# A two-helix minibinder against a DUF632 domain

The surface covered by the binder lay across the helices of a DUF632 domain-containing protein from Phaseolus angularis. It was a broad face of aromatic and aliphatic side chains, interspersed with charged ones. The 76-residue minibinder laid two helices along it.

Target sequence: MEEYIEEQEERWRSMEFGERHHALVKQMKDHIAMQEEAVKHWKGSFSQLAMLANGAIEDVPKMVLDAEATTHFCNPPPEIMLFINHCKWLVGEMKAFIAQVRK

Starting design: MEEEEEEIEGETEEERFRRRARKFLQARIDLYDKLKAILKLLKEKGIASPEIERRIKRRIEENKRNIDFLISLLEA

This is the structural model for those sequences.
Amino acid sequence: MEEYIEEQEERWRSMEFGERHHALVKQMKDHIAMQEEAVKHWKGSFSQLAMLANGAIEDVPKMVLDAEATTHFCNPPPEIMLFINHCKWLVGEMKAFIAQVRK
Amino acid sequence: MEEEEEEIEGETEEERFRRRARKFLQARIDLYDKLKAILKLLKEKGIASPEIERRIKRRIEENKRNIDFLISLLEA
């Protein structure tokens, strides 16, 4: 066991300066590539959130229409009116988010 | 509203993503819970047709799918 470890240490030490320089440059390139990949990852992730926001802009107004239909043009229960107002506010929030992502 | 327009100082892209995704998740959970409460109210009072109840059930299911997807994004 010890003889093997010492042999590996000697091989490492025998590396020429050029080999160590190449290894450092490779490490730097690998780090840069990882950073570029992280940027692509989070850009894609925010695009997924934008798609979900667009989905909400499309489907939440349908919830308002469905809730309004329950009232049959009479005085709606307060819970339904609160829900309708919340939905309208939420559509506004989703539109604002999409505007931020597109910047 | 203010949180949607403000950048948090020192926030990483991951932290910004998770913060916004959690807000979407909370909004969808709130919609899901409110739609279930409305469906219960309609059944108790008998004030909506079976067709309207089916439409509200569909919206509940749509919200659940969005919740499940948002959870998967946060767990990745």

All structures were computed rather than measured, as was every judgement of whether a substitution strengthened, weakened or maintained binding. Each design was made from the running best and compared with it. Substitutions always refer to the binder, and the starting design served as the initial running best.

## The centre of the interface

With A27P, the design was expected to be a much weaker binder. A27, in the first helix, had rested against target L90, but the variant could not be placed reliably on the target. Proline lacks an amide hydrogen and probably distorted the helix.

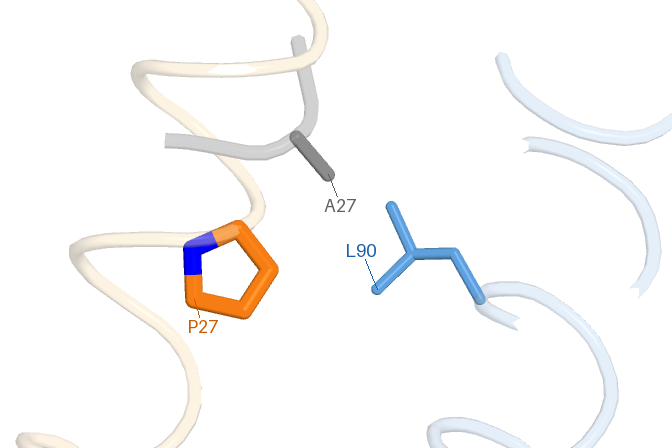
A27P is shown beside target L90, with the old side chain in gray, the new one in orange and target residues in blue. Each close-up shows one of several predicted models, with close polar atoms joined by dashes; the description keeps to bonds found in a majority of the models.

D30E, one turn further along, left predicted binding essentially unchanged. Aspartate had only grazed target H86, whereas the longer glutamate formed a hydrogen bond with it. That bond brought no evident benefit, and the starting design was kept.

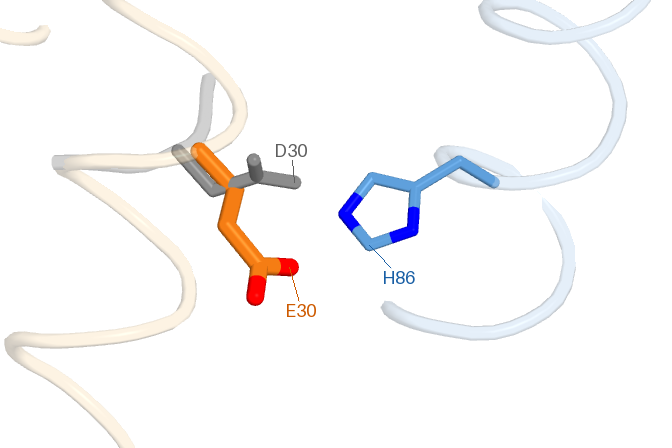
D30E is shown with target H86.

R59L+E62D, in the second helix, was expected to bind far more weakly. Binder R59 had lain against target K62 and M63 and formed a salt bridge with D66, while binder E62 sat near the like charge of target D59. No dependable complex emerged. Leucine's inability to pair with D66 may have contributed, although the substitutions were not separated.

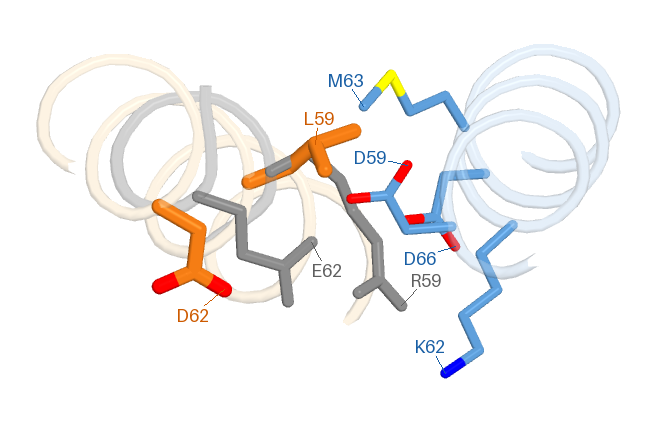
R59L+E62D is overlaid on the earlier design's pose, near target D59, K62, M63 and D66.

The design carrying R18M+A27G+R28F, all in the first helix, was expected to be a much stronger binder and became the running best. R28 had formed a salt bridge with target D59; F28 instead nestled among target L52, A56, L90 and M94. G27 exchanged alanine's contact with L90 for a backbone hydrogen bond to target H86, and M18 reached target W42, where arginine had made no lasting contact. Elsewhere, binder K23 gained contacts with target W89 and E93, including a salt bridge to the latter, while binder E13 and R16 lost theirs with W42 and F46. Burying an aromatic ring in a hydrophobic patch was a plausible source of the gain, but no substitution could be credited alone.

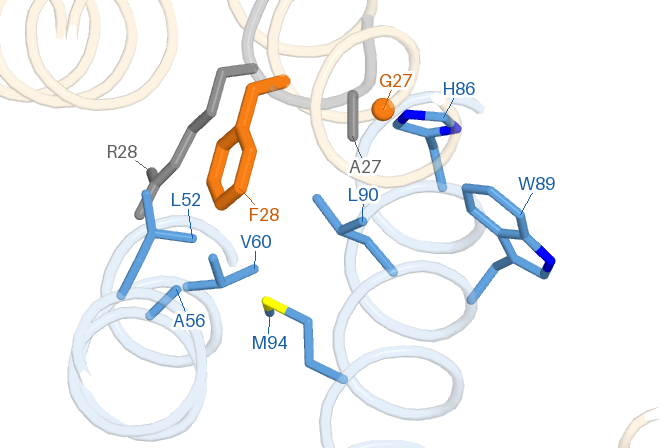
R28F and A27G are shown among target L52, A56, V60, H86, W89, L90 and M94.

## Along the two helices

L42T, near the end of the first helix, gave a design expected to be a stronger binder, and it was carried forward. Both leucine and threonine lay against target T70. A smaller, more polar residue may have suited this polar neighbour, but the contacts did not explain the improvement.

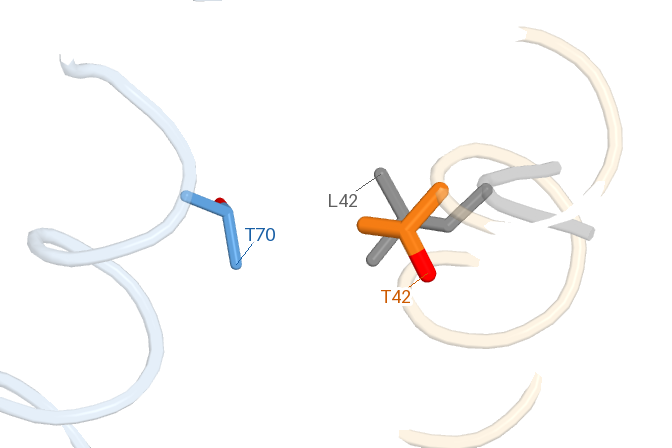
L42T is shown beside target T70.

Predicted binding fell sharply with L31F+K34R+L73M. Binder L31 had been surrounded by target V60, M63, F83, H86 and C87; phenylalanine lost M63 while gaining L90 and a backbone hydrogen bond to H86. R34 kept lysine's contacts with target F83 and H86 but lost L82. In the second helix, M73 touched target S45 instead of Q48 and L49. The salt bridge from binder R59 to target D66 also disappeared, among other changes, suggesting that the new side chains had shifted the fit of the helices.

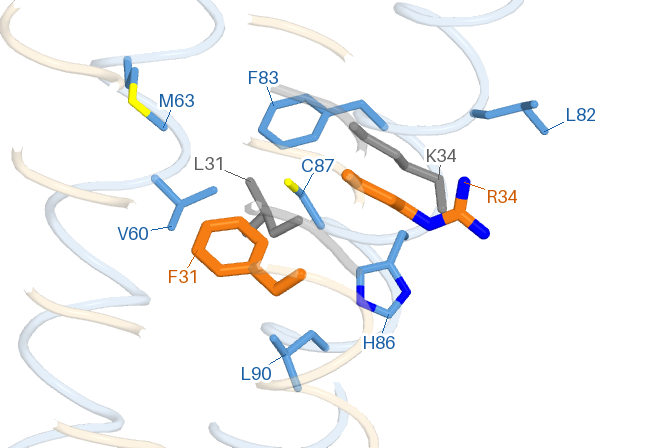
L31F and K34R are shown with target V60, M63, L82, F83, H86, C87 and L90.

I38L+R55I+N66G was likewise expected to be a much weaker binder, and its position on the target was uncertain. Binder I38 had contacted target I80 and F83, R55 had formed a salt bridge with target D66, and N66 had touched target L52. The altered hydrophobic shape, the missing charge or a helix-loosening glycine could each have been responsible.

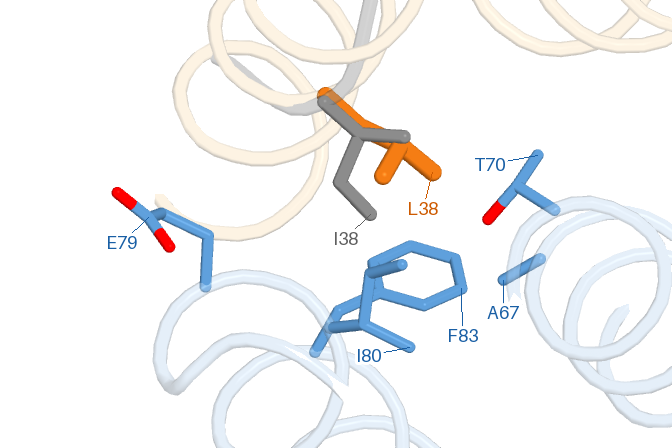
I38L is overlaid on the earlier design's pose, near target A67, T70, E79, I80 and F83.

For L31K+L35Y+E62M, the prediction was far weaker binding, with no trustworthy arrangement of the complex. L31 and L35 had both leaned on target F83, and binder E62 had been near target D59. Placing a charged lysine in the largely hydrophobic surroundings of position 31 was probably costly, though tyrosine's bulk may also have interfered.

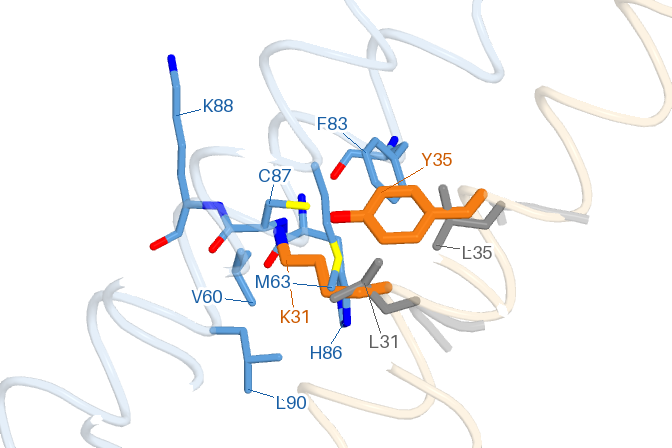
L31K and L35Y are overlaid on the earlier design's pose, near target V60, M63, F83, H86, C87, K88 and L90.

## The H86 region and the periphery

D30E, now made in the newer running best, was expected to bind about as well as its parent and was not retained. Aspartate already rested against target H86, and glutamate added a hydrogen bond to that contact. Competition from water may have limited the bond's value.

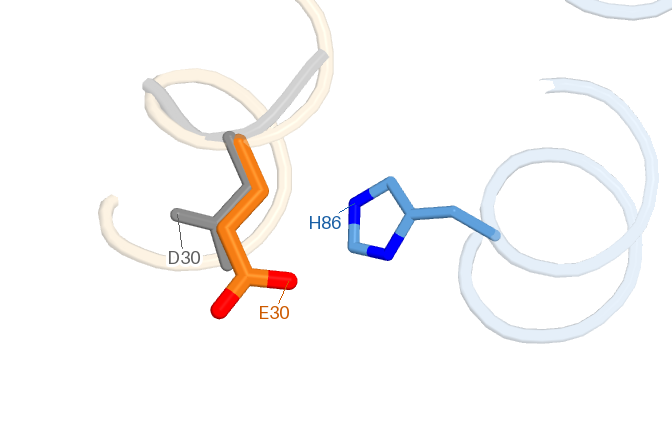
D30E is shown next to target H86.

I60M made no appreciable difference to predicted binding. Neither isoleucine nor methionine at this second-helix position held a consistent contact with the target, so the interface probably had little to gain or lose.

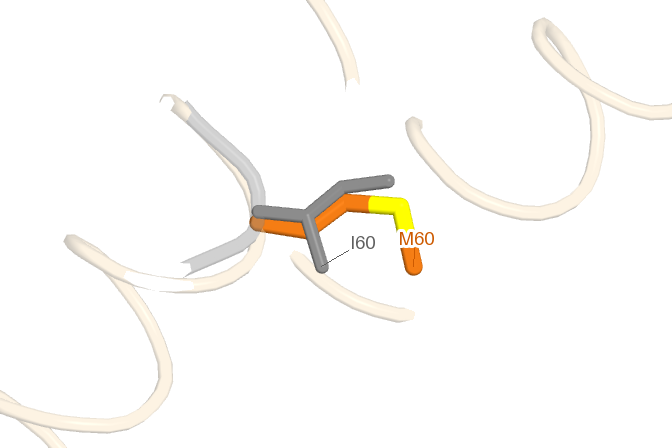
I60M is shown with no target residue near enough to be drawn.

G27I produced what was expected to be a weaker binder. Isoleucine preserved the backbone hydrogen bond to target H86 and added contacts with W89, L90 and E93. However, binder K23 stopped resting against W89 and E93, and binder F24 lost E93 while gaining target A53. The branched side chain appeared to displace its neighbours, so its own contacts did not amount to a better fit.

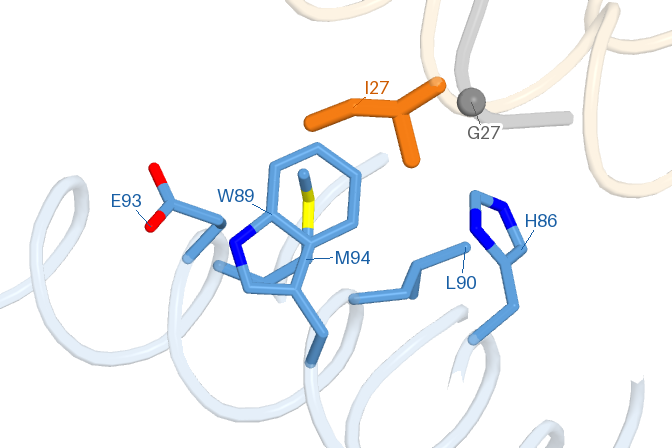
G27I is shown among target H86, W89, L90, E93 and M94.

The R16L+M18L+E62A design was expected to be a comparable binder, and the running best stood. R16 had lain against target F46, whereas leucine only brushed Q100. L18 lost methionine's faint contact with target W42, and A62 removed the like-charge pairing with target D59. Either these features mattered little or their effects cancelled.

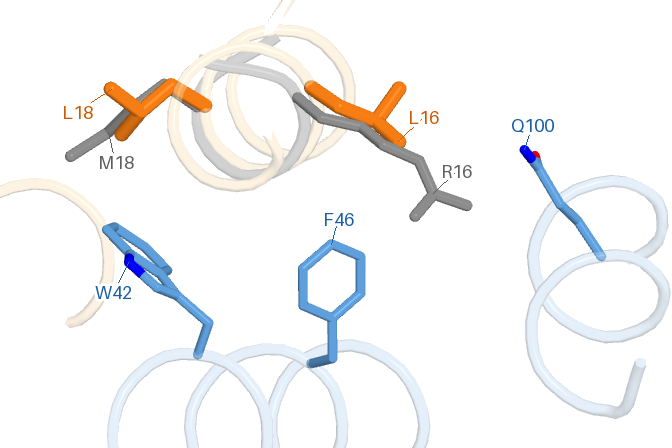
R16L and M18L are shown with target W42, F46 and Q100.

A much weaker binder was expected from F24R+L73S, which yielded no convincing complex. Binder F24 had sat among target L49, E93, M94 and F97, and L73 had covered target Q48 and L49. Both substitutions put polar groups on a mostly hydrophobic surface, a likely reason for the loss, although their shares were unknown.

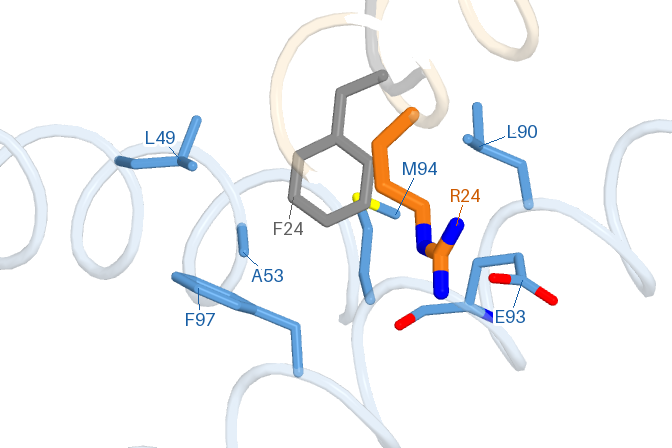
F24R is overlaid on the earlier design's pose, near target L49, A53, L90, E93, M94 and F97.

## The D66 region and the flanks of the first helix

D30E+R59Y was expected to be a stronger binder and became the running best. E30 again formed a hydrogen bond with target H86. Y59 gave up arginine's contact with target K62 and its salt bridge, instead lying against M63 and D66 and forming a hydrogen bond to D66. Binder L41 also gained target I80. Because D30E alone had been neutral in the same parent, tyrosine was the likely source of the gain. It combined a ring for packing with a polar group for D66, which the earlier leucine had lacked.

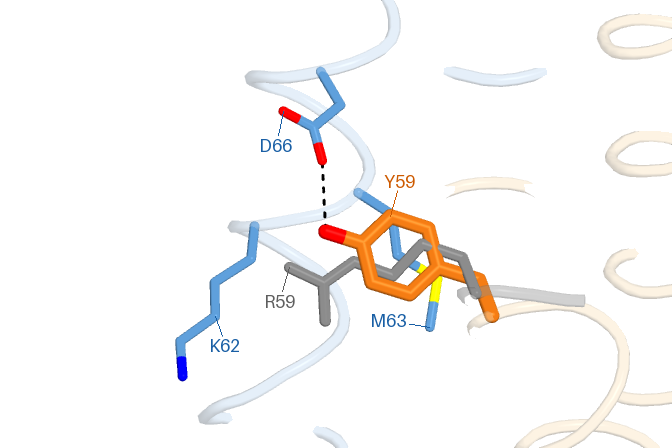
R59Y is shown with target K62, M63 and D66.

With I47V+R55E+L73A, expected binding dropped steeply and the binder could not be positioned with confidence. I47, in the loop between the helices, had touched target T70, and L73 had touched Q48 and L49; both were shortened. R55E also replaced the salt-bridge partner of target D66 with a like charge. Repulsion and lost packing were both plausible causes.

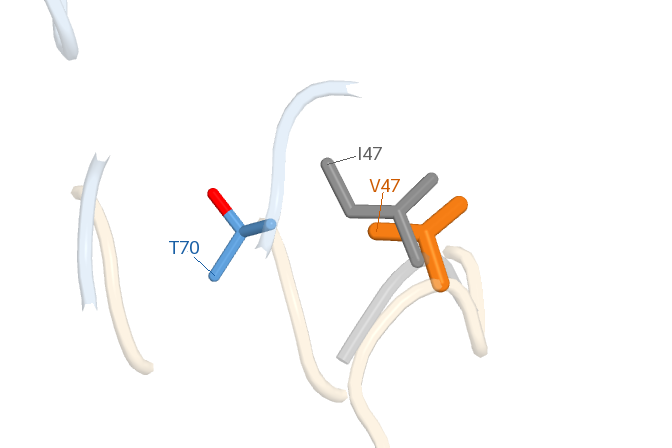
I47V is overlaid on the earlier design's pose, beside target T70.

E7V was expected to be neither a stronger nor a weaker binder. The position lay in the N-terminal loop, where neither glutamate nor valine made a persistent contact with the target.

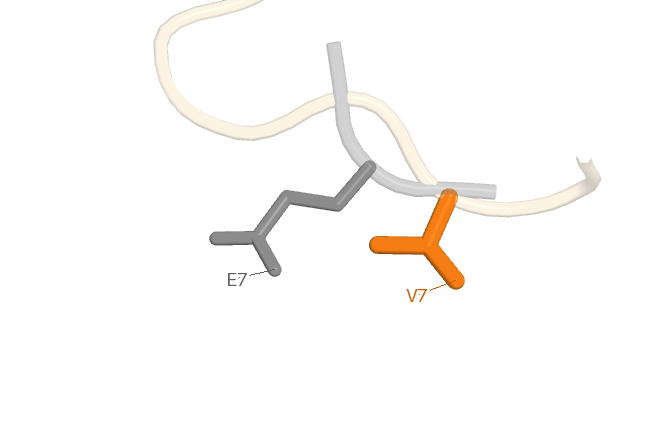
E7V is shown without target residues, none being close enough to draw.

K34A, in the first helix, was expected to be a much weaker binder. Lysine had stretched across target L82, F83 and H86, while alanine reached only F83; binder L31 gained target C87. Lysine's hydrocarbon stem probably served as a packing surface. The earlier arginine had also lost L82, suggesting that length alone might not reproduce this fit.

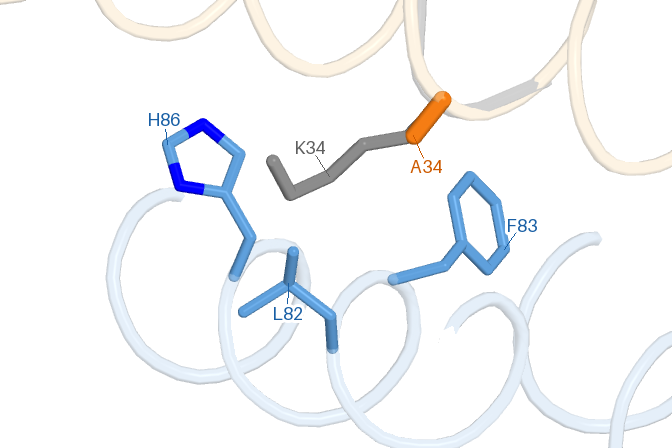
K34A is shown with target L82, F83 and H86.

M1E+E7V+R20I left the expected strength of binding about the same and was not adopted. Loop positions 1 and 7 had no stable target contacts before or after. I20, in the first helix, kept arginine's contact with target F97 and added L49, without apparent advantage.

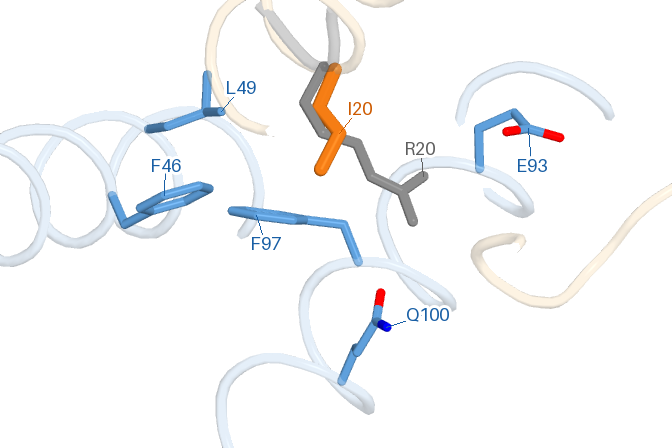
R20I is shown with target F46, L49, E93, F97 and Q100.

## The interface as a whole

The best design overall carried R18M+A27G+R28F+D30E+L42T+R59Y. It was expected to be a much stronger binder than the starting design, and its interface was modelled with confidence.

Final design: MEEEEEEIEGETEEERFMRRARKFLQGFIELYDKLKAILKLTKEKGIASPEIERRIKRYIEENKRNIDFLISLLEA

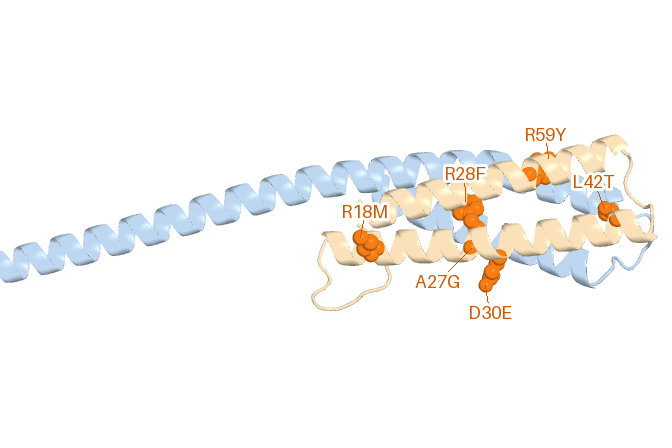
The whole final complex is shown with the target in pale blue, the binder in pale orange and side chains that differ from the start as orange spheres.

The predictions favored a hydrophobic stripe along the binder's first helix. F17 covered target W42, F46 and L49, the rings of F24 and F28 met the patch running from L49 and L52 to L90, M94 and F97, and aliphatic residues at 31, 35 and 38 lay against target F83. Much of this evidence came from contacts or combined substitutions. Single substitutions gave firmer support to lysine over alanine at 34, threonine over leucine at 42, and a small residue at 27, where proline and isoleucine were both disfavored.

On the second helix, the predictions favored polar partners for target D66, namely arginine at 55 and tyrosine at 59, along with leucine at 73 against target Q48 and L49. Every design altering 55 or 73 was expected to bind much more weakly, though always with other substitutions present. The patterns to avoid appeared to be charge at hydrophobic positions 24 and 31, an acid facing D66, and shortened side chains where the target needed covering. Positions 1, 7, 16, 18, 20, 30, 60 and 62 tolerated substitutions with little change in predicted binding.